Client: The target is a TIGR04076 family protein from Chloroflexota, possibly a single domain of it.

Target sequence: MSVRVRPSAPRSRVRGGVIVSGPYKVHVEITSIKGGCPLGHKVGHAWLVEGGKTPGGVCAAAWNAVFPYVRVLSAGGDFDWAKDKDVMSFACPDAENAAVFELRRLRD

Starting nanobody sequence: QVQLQESGGGLVQAGGSLRLSCAASGSTISGLVMGWYRQAPGKQREFVAISDEEGNYVAGSVKGRFTISRDNAKNTVYLQMNSLEPEDTAVYYCNVMQDGILYWGQGTQVTVSA

Consultant: Every structure and every verdict on binding here comes from computational prediction, with nothing measured.

Client: Numbering each chain sequentially, what does Met97Leu do in the binder's CDR3?

Consultant: Met97 rests against the target's Ala46 and Trp47. The change is predicted to be beneficial, and this variant becomes the reference. Leucine keeps the same partners, so the contacts don't explain the gain, though a less flexible hydrophobic side chain may settle there more easily.

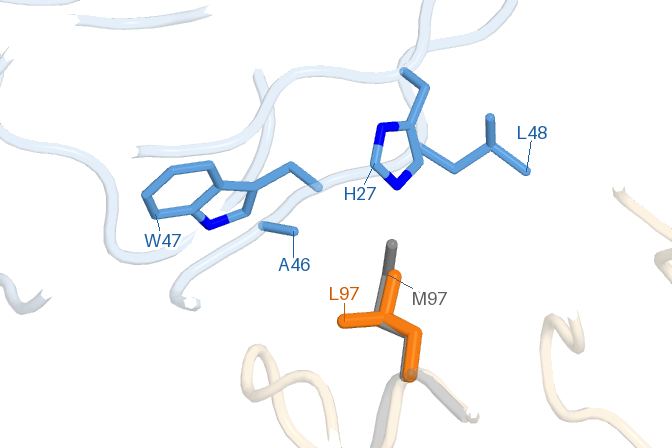
Met97Leu beside target His27, Ala46, Trp47 and Leu48, with the old side chain gray, the new one orange and target residues blue. The close-ups each come from a single predicted structure, whose polar contacts are dashed; the text counts only contacts that most of the models share.

Client: What about Asp52Tyr, in CDR2?

Consultant: Asp52 forms a salt bridge with target Lys25 and leans on Leu48. Predicted affinity falls sharply. No reliable bound arrangement emerges, so the reason is a guess: tyrosine removes the negative charge and adds a bulky ring.

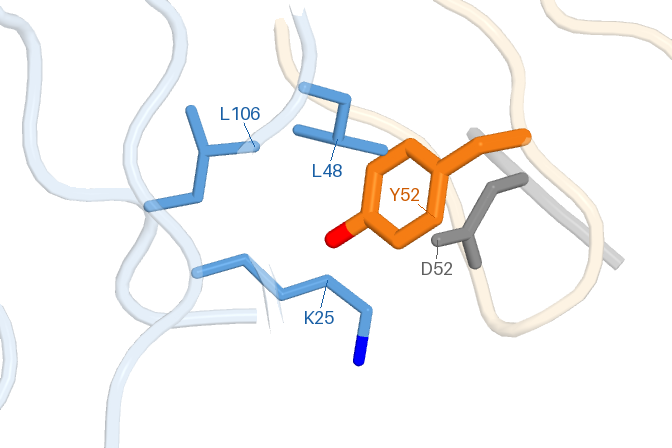
Asp52Tyr with target Lys25, Leu48 and Leu106.

Client: And a small residue there, Asp52Ser?

Consultant: This replaces the same aspartate next to target Lys25 and Leu48, and is computed to be strongly unfavorable. Again the complex cannot be modelled with confidence. Since serine is small, lost charge is a likelier common cause than crowding.

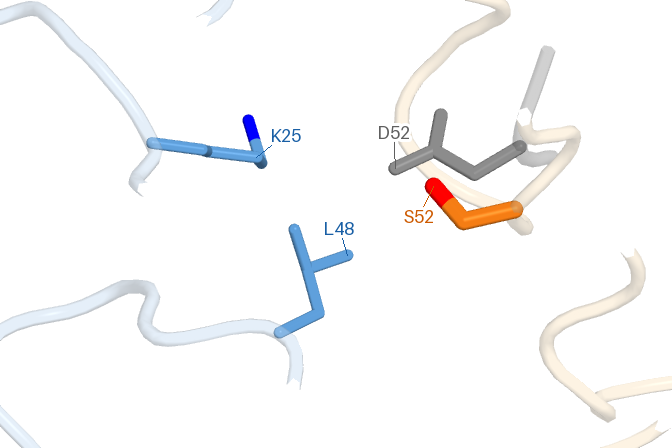
Asp52Ser with target Lys25 and Leu48.

Client: How does Tyr57Phe fare, also in CDR2?

Consultant: In the reference, Tyr57 hydrogen-bonds to target Lys25 and lies along Leu106, Arg107 and Asp108. The change is predicted to be deleterious. Phenylalanine touches all those residues but cannot make the hydrogen bond, and the backbone bond from binder Val58 to target Arg107 also disappears. The hydroxyl probably helps hold this stretch in place.

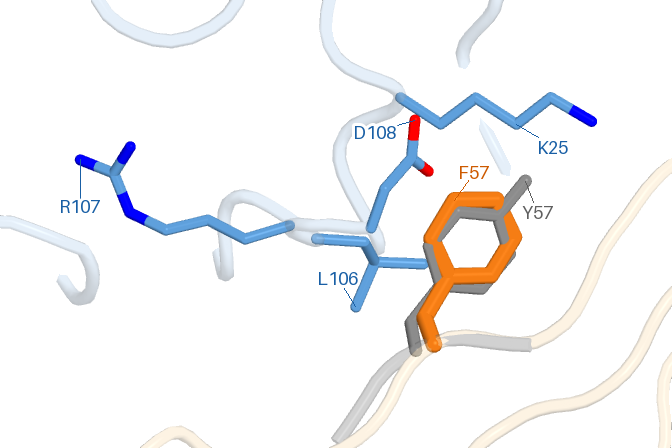
Tyr57Phe with target Lys25, Leu106, Arg107 and Asp108.

Client: What happens next door with Val58Leu?

Consultant: Val58 meets target Arg107 through that backbone hydrogen bond. The predicted effect is neutral, so valine stays. Leucine only grazes Arg107, which suggests that the bond is not essential by itself.

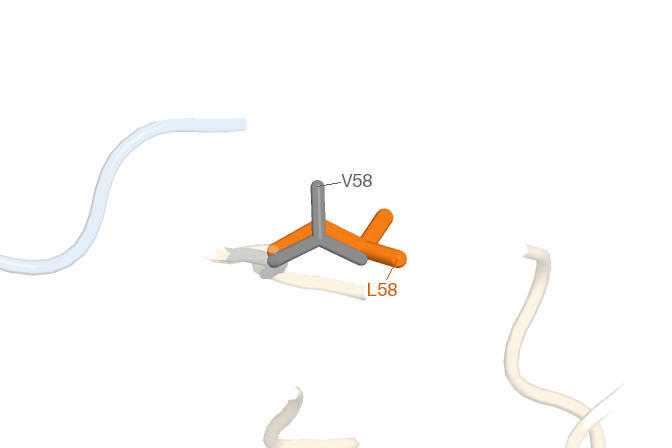
Val58Leu, with no target residue near enough to be drawn.

Client: And Glu54Asn, in the same loop?

Consultant: Glu54 makes a salt bridge with target Lys25 but also sits near the like-charged Glu50. Predicted affinity falls. Asparagine hardly reaches Lys25, and binder Asp52 now lies close to target Glu50. The salt bridge seems to be worth more than the repulsion costs.

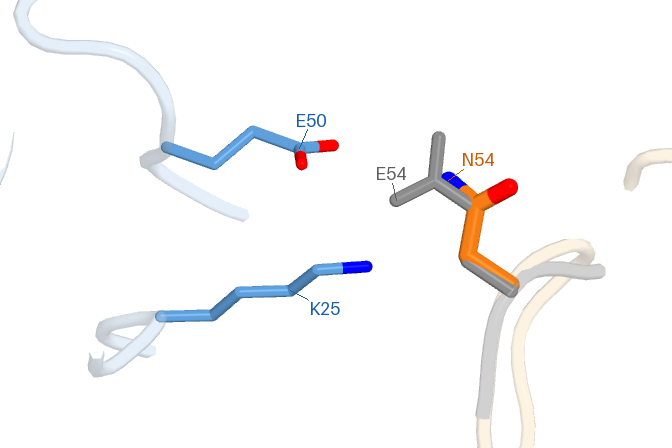
Glu54Asn with target Lys25 and Glu50.

Client: What does Gly100Asn do in CDR3?

Consultant: Gly100 has a backbone-to-backbone hydrogen bond with target Ala46. The change is computed to be favorable, and the reference now carries Met97Leu/Gly100Asn. Asparagine keeps that bond, adds a side-chain hydrogen bond to the Ala46 backbone and nestles against Trp47. These additions plausibly outweigh the loss of a contact between binder Val33 and target Leu48.

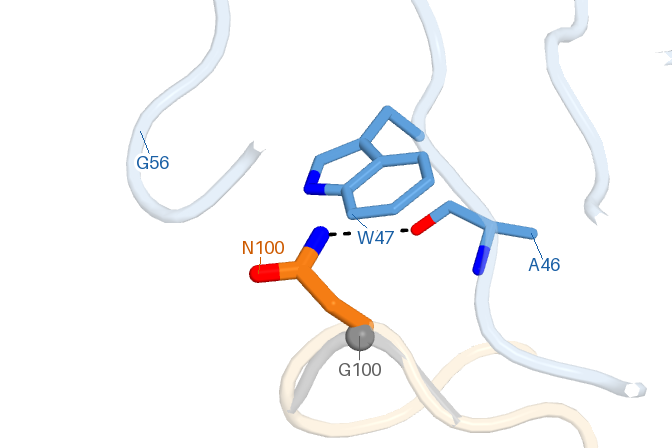
Gly100Asn with target Ala46, Trp47 and Gly56.

Client: And its neighbor, with Ile101Leu?

Consultant: Ile101 just brushes target Gly44 and His45. Predicted affinity holds steady, and the change is not kept. Leucine sits more fully against both, and binder Val33 regains target Leu48, but apparently these contacts add little.

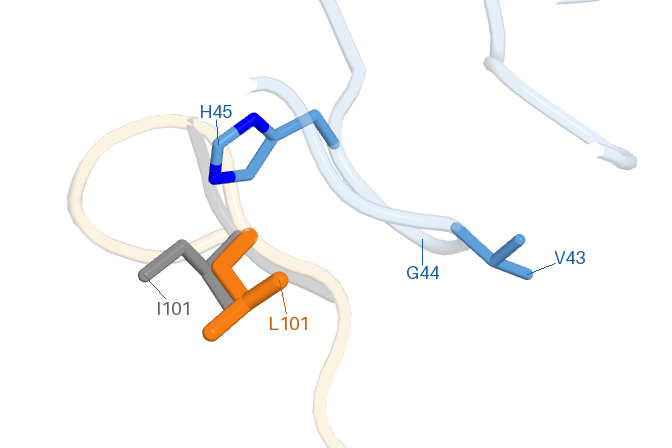
Ile101Leu with target Val43, Gly44 and His45.

Client: What about Met34Val, in CDR1?

Consultant: Met34 has no consistent contact with the target. The swap is predicted to be neutral and is left out. Valine makes no lasting contact either, as expected of a position outside the interface.

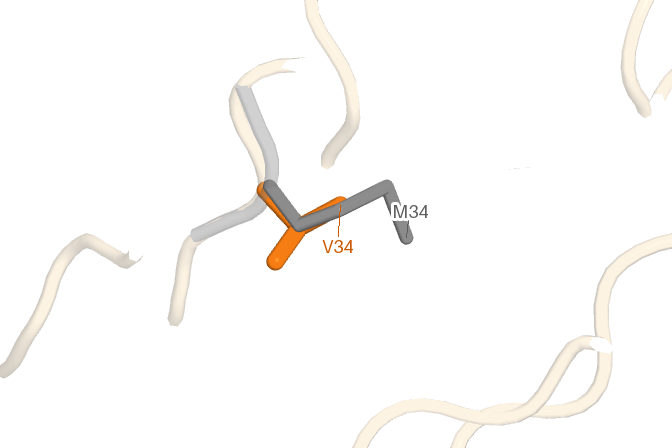
Met34Val, with no target residue within drawing range.

Client: How does Asp52Gln compare with the reference?

Consultant: There, Asp52's contact is its salt bridge to target Lys25. Glutamine is predicted to be strongly deleterious. It touches and hydrogen-bonds to Lys25, but binder Phe47 loses target Leu106, and the hydrogen bonds from Tyr57 to target Lys25 and from Val58 to target Arg107 vanish. A longer, neutral side chain appears to replace the salt bridge poorly and to unsettle its surroundings.

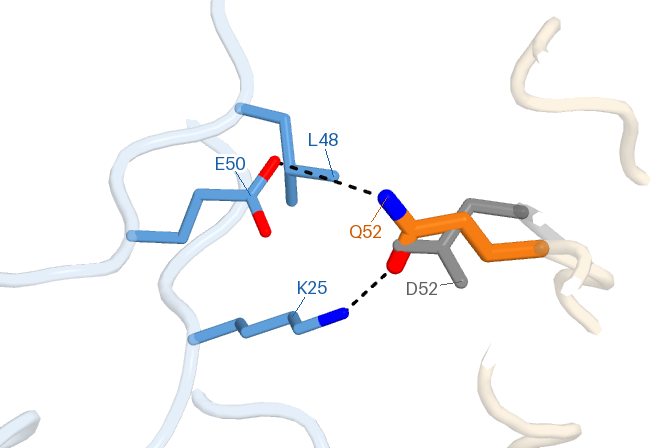
Asp52Gln with target Lys25, Leu48 and Glu50.

Client: And Tyr57Arg?

Consultant: Tyr57 hydrogen-bonds to target Lys25 and lies against it, as well as Leu106, Arg107 and Asp108. Predicted affinity drops steeply, and the model finds no trustworthy placement for the binder. Losing the ring and hydroxyl while bringing positive charge near Lys25 and Arg107 could account for that.

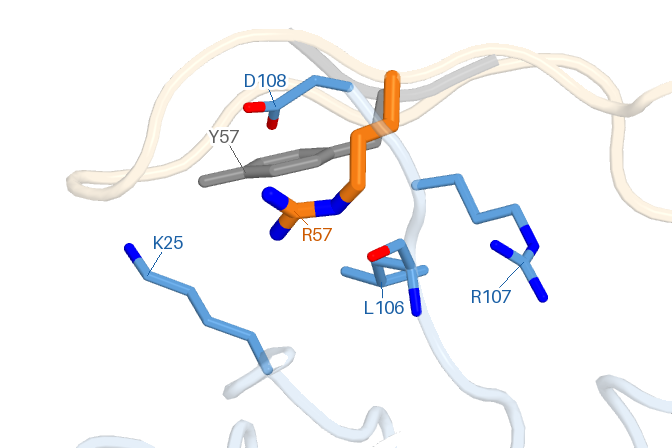
Tyr57Arg laid onto the earlier design's pose, with target Lys25, Leu106, Arg107 and Asp108.

Client: What comes of Asn100His?

Consultant: Asn100 bonds to the backbone of target Ala46 through both its main chain and side chain, and touches Trp47. The change is computed to make no real difference, so asparagine remains. Histidine reproduces those interactions, while binder Leu102 gains packing against target Gly44. Either polar side chain seems able to do the job.

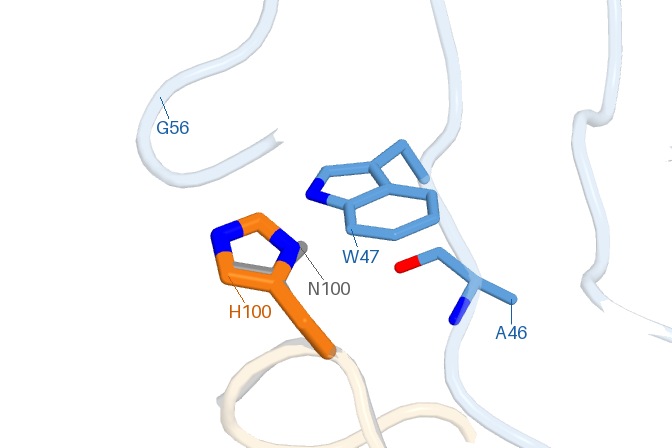
Asn100His with target Ala46, Trp47 and Gly56.

Client: What about Asp52Val?

Consultant: This removes the aspartate paired with target Lys25. It is computed to be unfavorable, though less severely than the other replacements here. Valine rests against Lys25 and Leu48, but binder Glu54 loses its own salt bridge to Lys25, along with its closeness to Glu50, and binder Phe47 loses target Leu106. Hydrophobic contact may partly compensate for the missing charge.

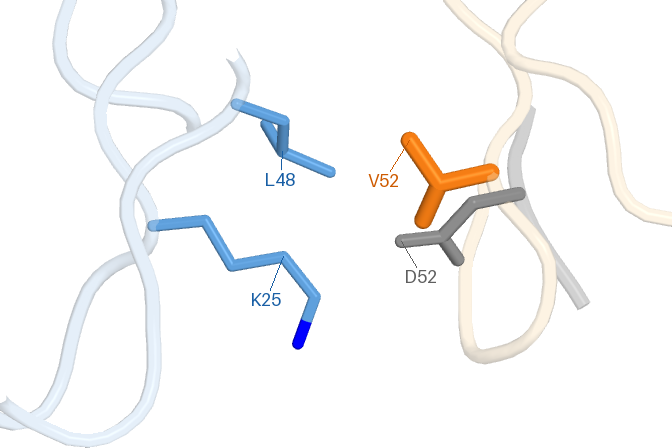
Asp52Val with target Lys25 and Leu48.

Client: And Glu54Tyr?

Consultant: Glu54 pairs with target Lys25 while lying near Glu50. With tyrosine, predicted affinity falls. The ring finds no stable partner, and binder Val58 loses its backbone bond to target Arg107. As with asparagine, the missing salt bridge is the likely cause.

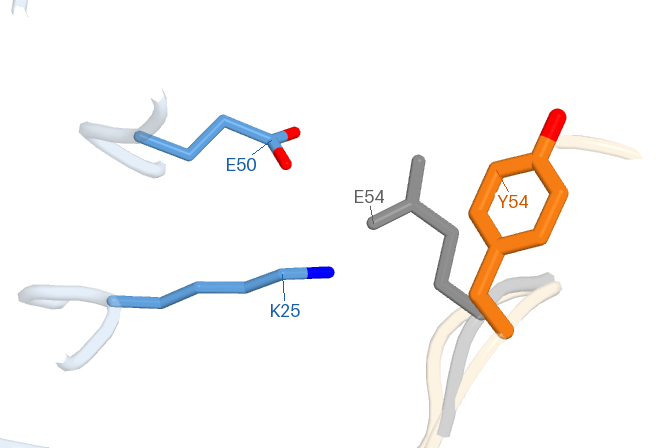
Glu54Tyr with target Lys25 and Glu50.

Client: How does Ile50Ala do, in CDR2?

Consultant: Ile50 sits against target His27 and Leu106. Trimming it is predicted to be neutral, and the reference keeps isoleucine. Alanine makes no persistent contact, and binder Tyr57 slips off target Asp108. The contacts alone would suggest a loss, so this packing may contribute little.

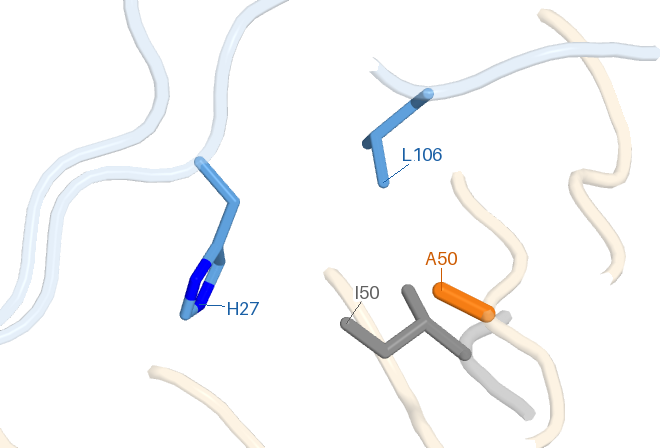
Ile50Ala with target His27 and Leu106.

Client: What about Leu97Phe?

Consultant: Leu97 lies against target Ala46 and Trp47. The change is computed to be strongly unfavorable, and no dependable complex is predicted. A site that accepts methionine and prefers leucine may lack room for a rigid aromatic ring.

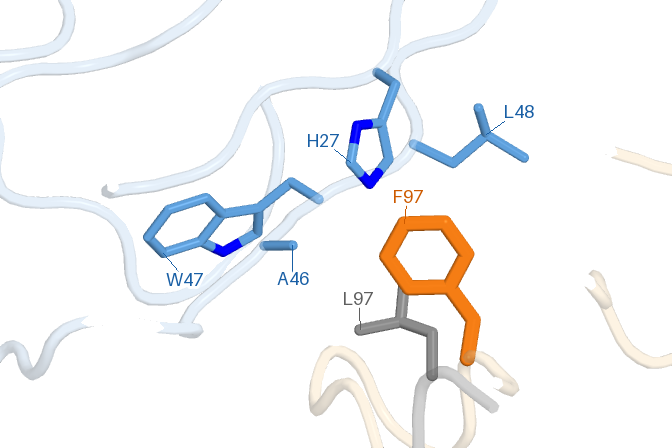
Leu97Phe with target His27, Ala46, Trp47 and Leu48.

Client: And Ile101Val?

Consultant: Ile101 makes only glancing contact with target Gly44 and His45. Predicted affinity is essentially unchanged, so the reference stands. Valine skims the same residues. Together with the leucine result, this suggests a peripheral position that tolerates similar aliphatic side chains.

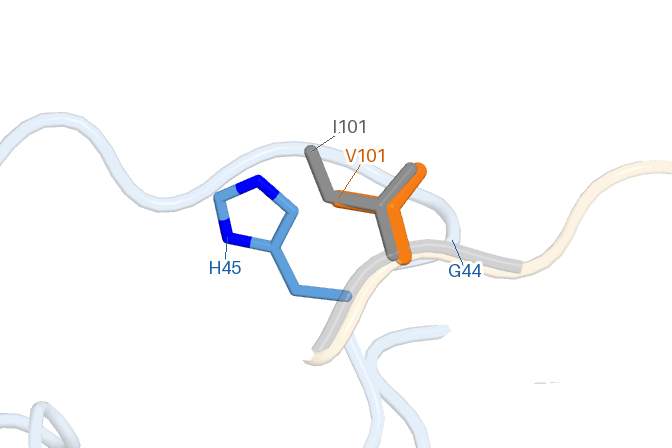
Ile101Val with target Gly44 and His45.

Client: Which design comes out best overall?

Consultant: Met97Leu/Gly100Asn. Its predicted binding is far better than the starting design's, although the modelled interface is only moderately confident.

Final sequence: QVQLQESGGGLVQAGGSLRLSCAASGSTISGLVMGWYRQAPGKQREFVAISDEEGNYVAGSVKGRFTISRDNAKNTVYLQMNSLEPEDTAVYYCNVLQDNILYWGQGTQVTVSA

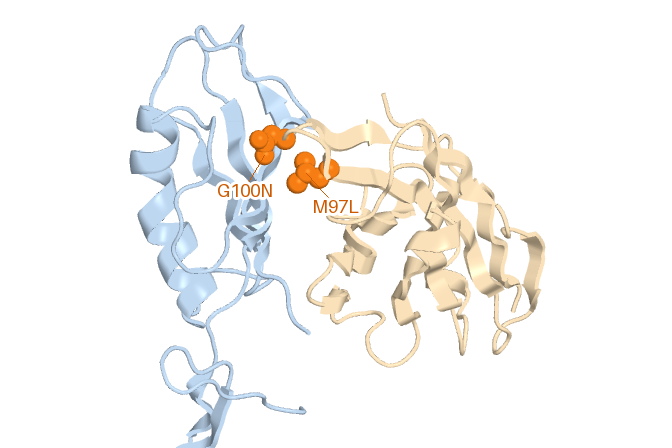
The whole final complex, with the target pale blue, the binder pale orange and the side chains that differ from the start as orange spheres.

Client: So what does this target want from a binder?

Consultant: The predictions favor a CDR2 built around target Lys25. That means acidic residues at binder positions 52 and 54, aspartate and glutamate respectively, and tyrosine at 57, which offers Lys25 a hydrogen bond while covering target Leu106 to Asp108.

In CDR3, they favor a moderately sized aliphatic residue at 97, with leucine the best tried, against target Ala46 and Trp47. Position 100 does well with asparagine or histidine, each able to bond to the Ala46 backbone and touch Trp47.

Binder Phe47, Lys63 and Leu102 also contact the target in the model, but their importance is untested. Positions 34, 50, 58 and 101 tolerate the replacements tried, with no predicted gain. The changes to avoid are removing the negative charge at 52 or 54, dropping the hydroxyl or introducing arginine at 57, and placing phenylalanine at 97.